# Redesigning a minibinder against a Clostridiaceae transferase

The target is a transferase from Clostridiaceae, possibly a single domain of it.

Target sequence: MICEYNGKKPIIKKNVFLAKSADLIGDVVLEENCTVLFGAVLRGDINSIHIGNGSNVQDNCILHVDEGDLNIYIGDNVTVGHGAILHGCKINDNSLIGMGAIILNGAEIGSNTIIGAGSLITSNKKIPSGVLCMGSPAKVIRELNEEEIASIKESAEDYLTLNKNFNRE

Starting binder: STPEARELARALDRLYRQARRAVRERGREHAPAYFLLLSVKPLRRDIKIVMETPLSAEERQATLELLKRKRREDQAVLEEIARSQ

Backbone model:
Amino acid sequence: MICEYNGKKPIIKKNVFLAKSADLIGDVVLEENCTVLFGAVLRGDINSIHIGNGSNVQDNCILHVDEGDLNIYIGDNVTVGHGAILHGCKINDNSLIGMGAIILNGAEIGSNTIIGAGSLITSNKKIPSGVLCMGSPAKVIRELNEEEIASIKESAEDYLTLNKNFNRE
Amino acid sequence: STPEARELARALDRLYRQARRAVRERGREHAPAYFLLLSVKPLRRDIKIVMETPLSAEERQATLELLKRKRREDQAVLEEIARSQ
């Protein structure tokens, strides 16, 4: 469902796969080549949500914002794994948010970074680029190797193929 | 624990092979099979990370339960695909 709120309607750019059961409310921008899967809720009611080029927001994710500088900004080629909860945070390019992770207000995830499944990123935490971060509360575990960084890119690219096969817009 | 995680890793490997077979048999345009493959593929990375990362016993168990639940959901999707032929 696509809902206008407070005079703002979601903007959906070219070649986006948007599942019918996903809910987009208010100030939401989906850049080209995004994928938003089943049951995801992106609620840009009191601030904005931006999803960068080629990023995917998987099944049952919840994205919500807060006042001030607590909008959600997601860069390009980001994977947001099944059931993740993102609240007022920034995720830089080519990063992977593991399934069931929770990322709270003011957190910032660097580029080329993996947040492990089920991790909790507490408020205002700044995670560097190029690392594996995991746990509840999460800690930087180690740097990623080249194979792991390639796997992040492959994950985003897998969803581009989905758009080709099923999206007829 | 390690034995529990190893068992889940083996189960995920089997499910991944079955998902690949489903896509091969039904074609890449068959949405349920392709979504299943996309769902299972990252679970193999996730379980590997759990096995390789020094987590507390509580963190490890919570993460394992999350992955086990997702595996069960994906297994059900596989079975539904098989019934829909």

All structures and outcomes here, including every statement about binding, come from computation rather than experiment.

## Trial 1: R14E+F35H+A57P

What happens when the binder takes histidine at 35 in helix 2, with Glu14 in helix 1 and Pro57 in helix 3?

The modelled interface improves. His35 loses Phe35's contact with target Phe17 but still rests against target Leu37, Phe38 and Leu162, and it adds a hydrogen bond to target Asp59. A polar ring may suit this mixed surface. Positions 14 and 57 make no lasting contact, though their contribution cannot be excluded. This design becomes the reference, the best so far and the base for further swaps.

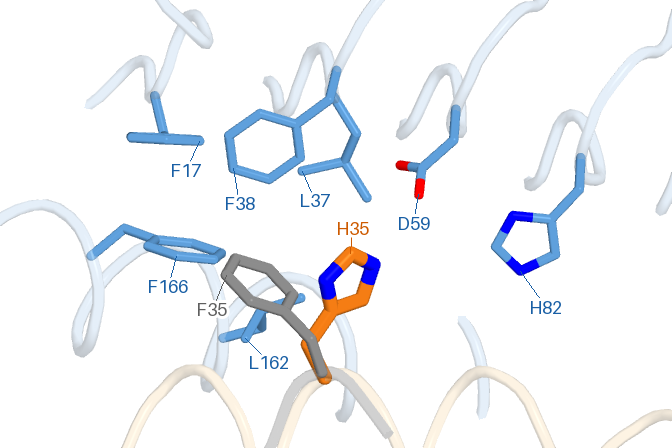
F35H, with the old side chain gray, the new one orange, and target residues including Phe17, Leu37, Phe38, Asp59 and Leu162 blue. Throughout, dashed lines are the polar contacts of just the one model drawn; the discussion ignores those that don't recur across predictions.

## Trial 2: A31S+P42D

How does helix 2 fare with serine at 31 and aspartate at 42?

The pair is predicted to boost binding. Pro42 has no steady partner, whereas Asp42 hydrogen-bonds to target Tyr159, and removing proline may also steady the helix. Ser31 keeps alanine's contact with target Phe166 but not Asn165, while binder His35 lets go of target Leu37 and Asp59. Both swaps join the reference.

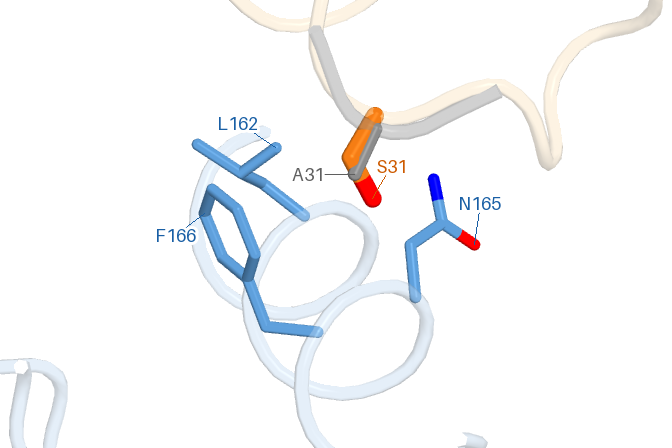
A31S beside target Leu162, Asn165 and Phe166.

## Trial 3: D42K+V50I+E52F

What follows from reversing the charge at binder position 42 and adding Ile50 and Phe52 further along helix 2?

The modelled interface deteriorates sharply. Lys42 hydrogen-bonds to target Gln58 and His82 as well as Tyr159, so its contacts do not explain the decline. Ile50, like valine, only grazes target Met134, and Phe52 loses glutamate's faint contact with target Arg142. The reference stands.

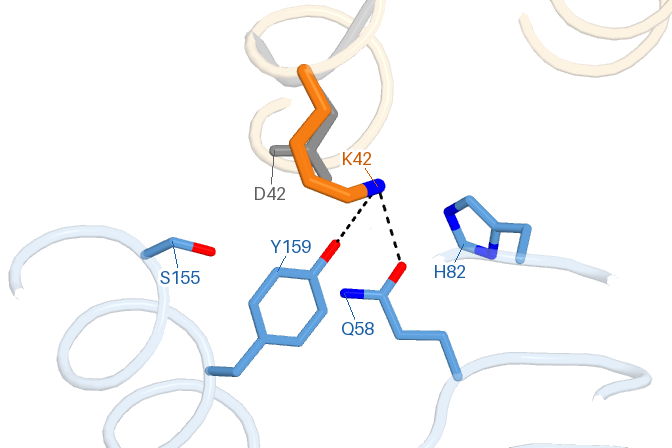
D42K among target Gln58, His82, Ser155 and Tyr159.

## Trial 4: L38M+D42Y+K70Y

What if the binder carries methionine at 38 and tyrosines at 42 and 70?

The calculation strongly disfavors this set. In helix 2, Met38 keeps leucine's contacts with target Asp158 and Tyr159, while Tyr42 hydrogen-bonds to Asp158 instead of Tyr159. In helix 3, Tyr70 meets target His82 and Met99 as lysine does. Added bulk or lost charge may be responsible, and none of the swaps is kept.

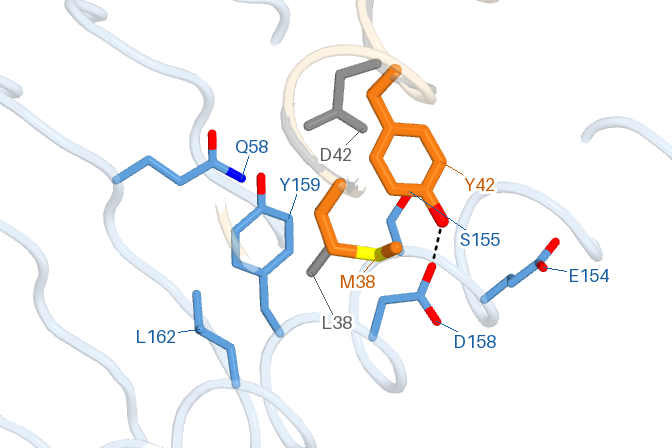
D42Y and L38M near target Ser155, Asp158 and Tyr159.

## Trial 5: Y34F+L43Y+L55V

How do Phe34 and Tyr43 in the binder's helix 2 combine with Val55 in the following loop?

They are predicted to be very damaging and are dropped. Each keeps its predecessor's target partners: Thr161 and Leu162 for position 34, Met99 for 43, and Met134 for 55. However, binder Thr63 and Leu66 lose target Ala117, and binder Lys70 loses target His82, suggesting that helix 3 sits less snugly.

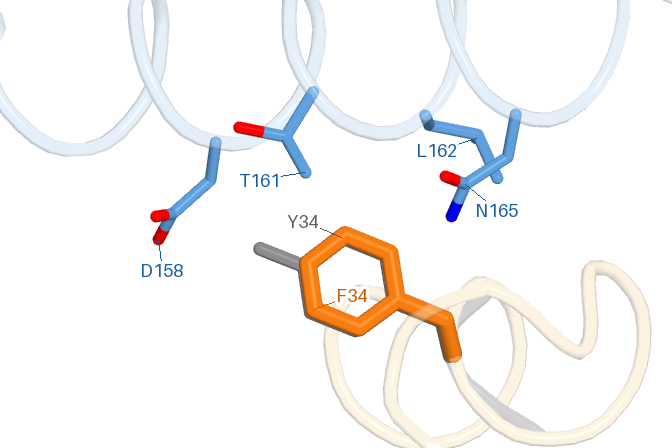
Y34F beside target Asp158, Thr161, Leu162 and Asn165.

## Trial 6: S31F+D42L+K70V

What comes of making three polar binder positions hydrophobic?

The modelled interaction gets weaker. Phe31 reaches beyond serine's partner, target Phe166, to target Phe17, Phe38 and Leu162. But Leu42 touches target Tyr159 without a hydrogen bond, and Val70 loses target His82. The extra packing apparently fails to compensate, so the reference stays.

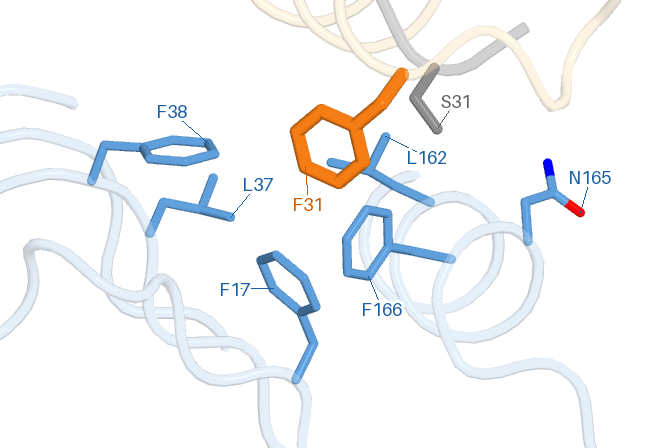
S31F among target Phe17, Phe38, Leu162 and Phe166.

## Trial 7: S31A+L66F

What if binder position 31 returns to alanine while Leu66 in helix 3 becomes phenylalanine?

This is predicted to diminish binding and is not retained. Ala31 regains target Asn165. Phe66 keeps target Met99 but trades Ala117 for Gly100, and binder Thr63 also loses target Ala117. The ring may fit this patch less well than leucine.

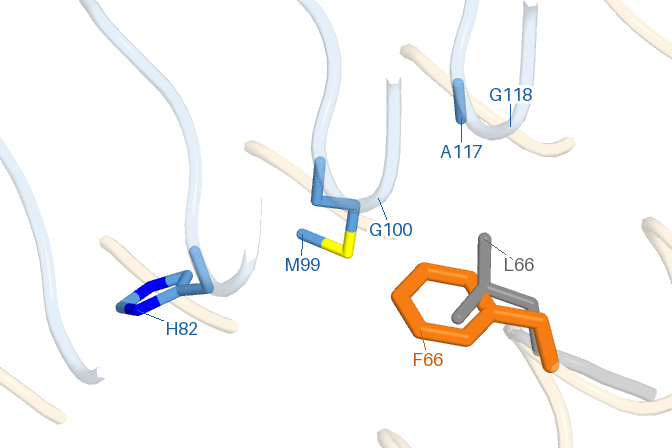
L66F near target Met99, Gly100 and Ala117.

## Trial 8: Y34F+D42E+Q75R

How does the binder respond to a longer acid at 42, together with Phe34 and Arg75?

The swaps are predicted to be tolerated, leaving the reference in place. Glu42 preserves the hydrogen bond to target Tyr159 and adds one to target Gln58, suggesting that either acid serves. Phe34 retains tyrosine's packing, and position 75 in helix 3 still has no steady partner.

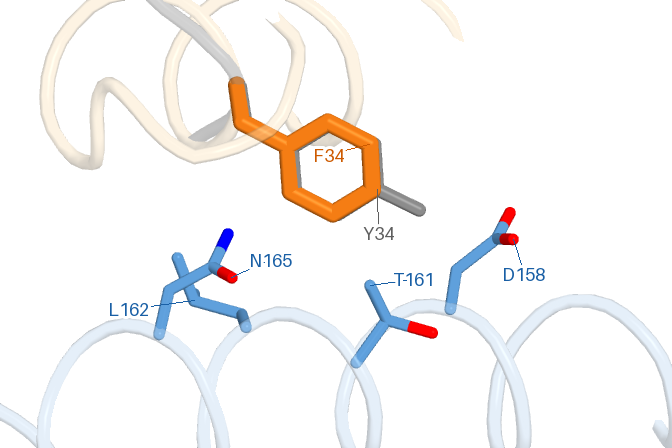
Y34F with target Thr161, Leu162 and their neighbors.

## Trial 9: K41D+R45F

What is the effect of replacing two basic residues in helix 2 with aspartate and phenylalanine?

The calculation disfavors the pair, which is dropped. Binder Lys41 forms a salt bridge with target Asp158, whereas Asp41 finds no stable contact. Phe45 meets target Ile114 instead of arginine's partner, target Leu96. Losing positive charge beside an acidic target helix is a plausible cause.

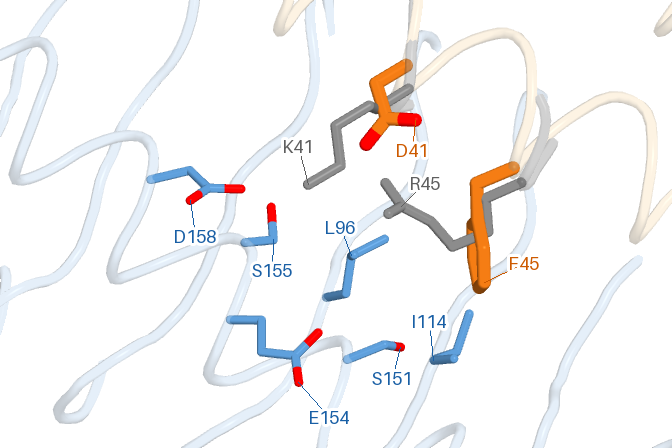
R45F and K41D near target Leu96, Ile114, Glu154 and Asp158.

## Trial 10: R28I+D42F+L67V

How does the binder fare with Ile28 in a loop, Phe42 in helix 2 and Val67 in helix 3?

The modelled interface deteriorates, and the reference holds. Ile28 keeps arginine's backbone hydrogen bond to target Asn165. Phe42 gives up the bond to target Tyr159 to lie against target Thr79 and Leu96. The shorter Val67 loses target Met99, and binder Leu66 loses both Met99 and Ala117, so polar and hydrophobic losses may both contribute.

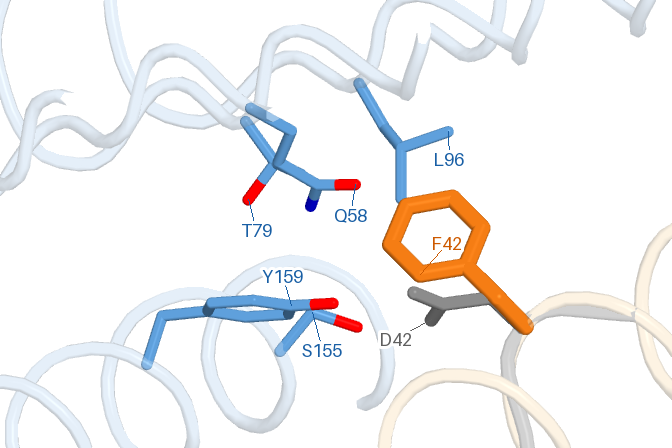
D42F among target Thr79, Leu96 and Tyr159.

## Trial 11: Y34F+R72D

What happens when binder Tyr34 loses its hydroxyl and Arg72 in helix 3 turns acidic?

Predicted binding is essentially unchanged, and the reference remains. Phe34 still covers target Thr161 and Leu162, and neither residue at 72 steadily touches the target. The hydroxyl looks dispensable, which points to L43Y or L55V as the likelier trouble in trial 5.

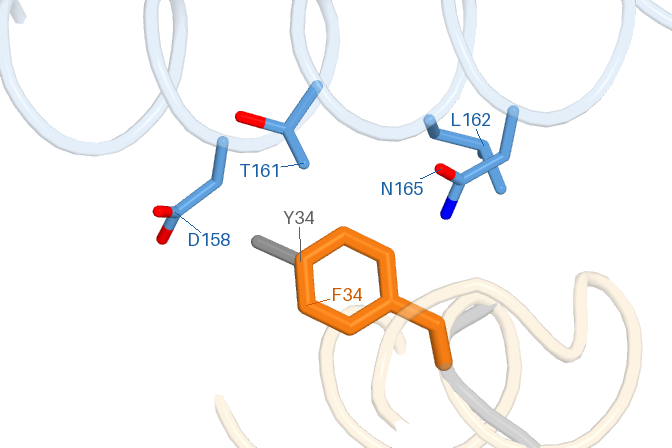
Y34F alongside target Asp158, Thr161 and Leu162.

## Trial 12: L38Y+D46I

What if helix 2 takes tyrosine at 38 and isoleucine at 46?

The pair is strongly disfavored by the calculation and set aside. In the reference, Leu38 lies against target Asp158 and Tyr159, while Asp46 brushes target Met99 and Ala117. The variant cannot be placed reliably on the target, so its contacts offer no explanation.

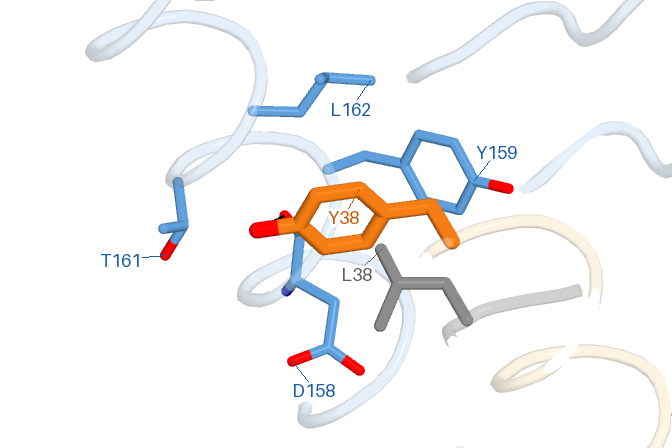
L38Y with target Asp158, Tyr159, Thr161 and Leu162.

## Trial 13: R28K+L38W+T63E

How does tryptophan at binder position 38 perform alongside Lys28 and Glu63?

The modelled interaction gets much weaker. Trp38 keeps target Asp158 but exchanges Tyr159 for Leu162. Lys28 loses the backbone bond to target Asn165 and sits near the like charge of target Arg168. In helix 3, Glu63 meets target Met134 instead of Ala117, and binder Glu59 loses its bond to the backbone of target Ser136. Any of these could matter, and nothing is carried forward.

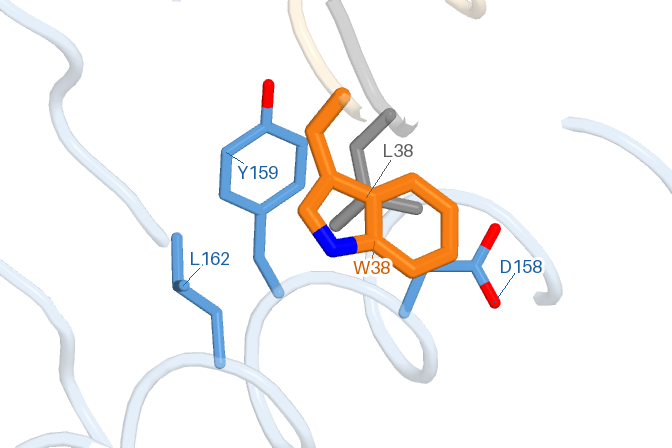
L38W beside target Asp158, Tyr159 and Leu162.

## Trial 14: I49R+K70T

What results from arginine at 49 in helix 2 and threonine at 70 in helix 3?

They are predicted to diminish binding greatly and are discarded. Binder Ile49 rests on target Leu132 and Met134, while Arg49 trades Leu132 for target Ile114 and brings charge to a hydrophobic patch. Thr70 keeps target Met99 but loses His82. A new salt bridge from binder Arg45 to target Glu154 apparently cannot offset these changes.

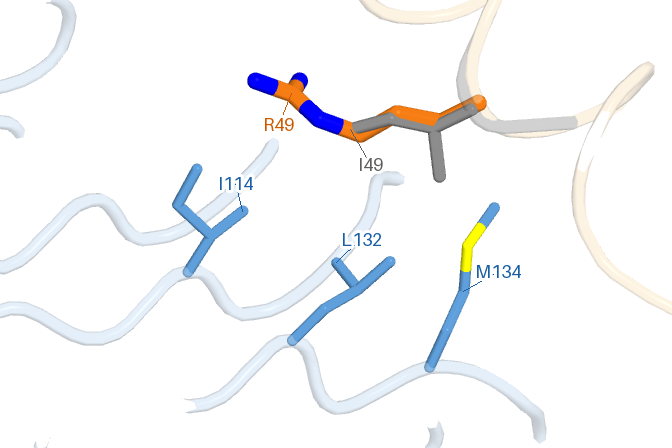
I49R near target Ile114, Leu132 and Met134.

## Trial 15: L38E+L67H

What if two binder leucines become glutamate and histidine?

The modelled interface deteriorates severely, so the reference stays. Glu38 retains leucine's partners but brings negative charge close to target Asp158, probably causing repulsion. His67 still touches target Met99, though with a more polar side chain, and binder Thr63 loses target Ala117.

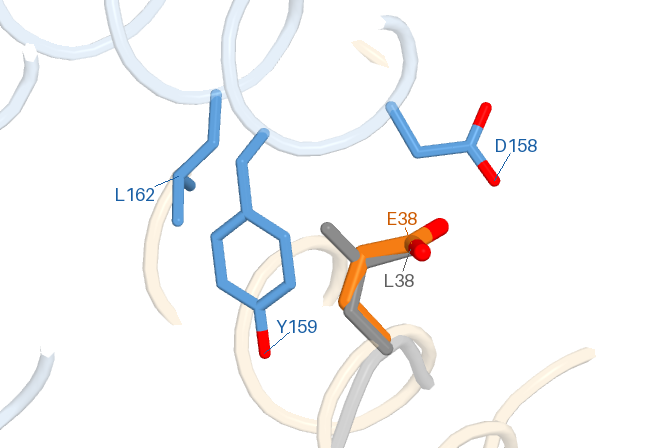
L38E next to target Asp158, Tyr159 and Leu162.

## Trial 16: L38H+L66I

How do histidine at 38 and isoleucine at 66 compare with the binder's leucines?

Together they are predicted to be damaging and are not adopted. His38 hydrogen-bonds to target Asp158 but no longer touches Tyr159. Ile66 holds target Met99 but loses Ala117. The new bond seems worth less than the lost packing.

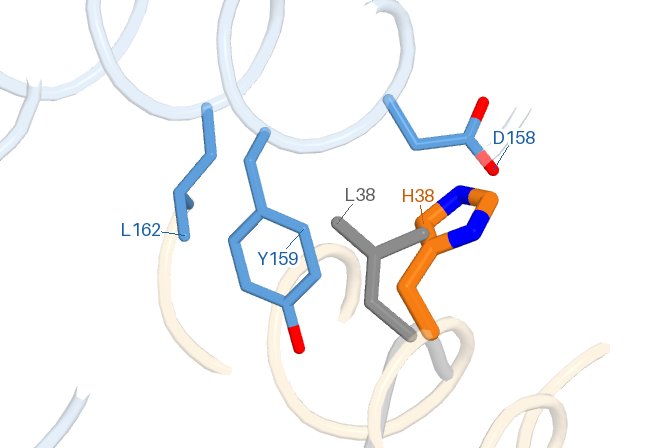
L38H with target Asp158, Tyr159 and Leu162.

## Trial 17: Y34W+V50I+K70H

What does a larger ring at binder position 34 do in the company of Ile50 and His70?

The modelled interaction weakens, and the reference is kept. Trp34 retains tyrosine's contacts and adds packing against target Asp158 and a hydrogen bond to its backbone. Ile50 and His70 keep their predecessors' partners, but binder Leu66 loses target Ala117. The contacts explain the result only partly.

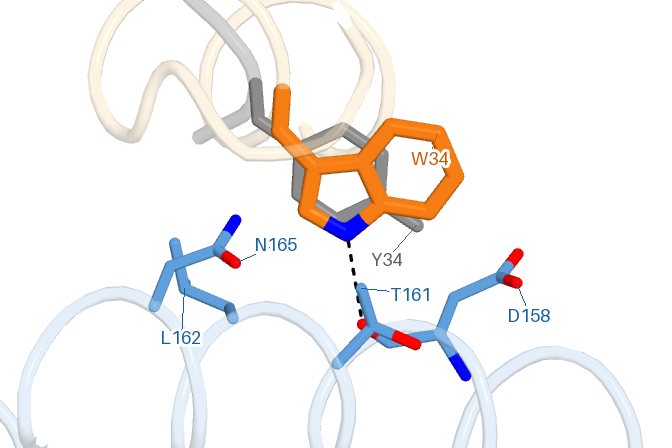
Y34W beside target Asp158, Thr161, Leu162 and Asn165.

## The design carrying R14E+A31S+F35H+P42D+A57P

The best design overall comes from trial 2. Its interface is modelled with confidence, and the calculation strongly favors it over the start.

Final binder: STPEARELARALDELYRQARRAVRERGREHSPAYHLLLSVKDLRRDIKIVMETPLSPEERQATLELLKRKRREDQAVLEEIARSQ

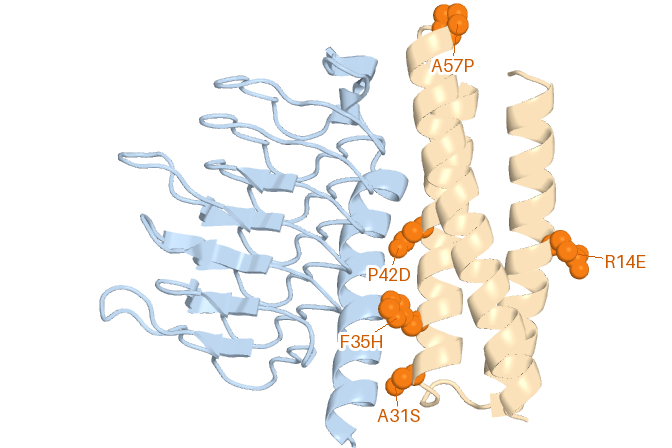
The whole final complex, with the target pale blue, the binder pale orange and side chains that differ from the start as orange spheres.

Because swaps always come in groups, preferences at single positions are inferences. Facing target Asp158 and Tyr159, the predictions favor a binder with leucine at 38, a positive charge at 41 and a hydrogen-bonding acid at 42. Near target Leu162 and Phe166, they accept tyrosine or phenylalanine at 34, with Ser31 and His35 alongside.

On the hydrophobic surface, they favor aliphatic binder residues: Ile49 and Leu55 against target Met134, and Leu43, Leu66 and Leu67 around target Met99. They also favor keeping binder Thr63 and Leu66 on target Ala117, and binder Lys70 against target His82.

The predictions argue against rings or an acid at 38, non-acidic residues at 42, charge at 49 and replacing Lys70. Extra contacts elsewhere do not rescue the modelled designs that give up these features.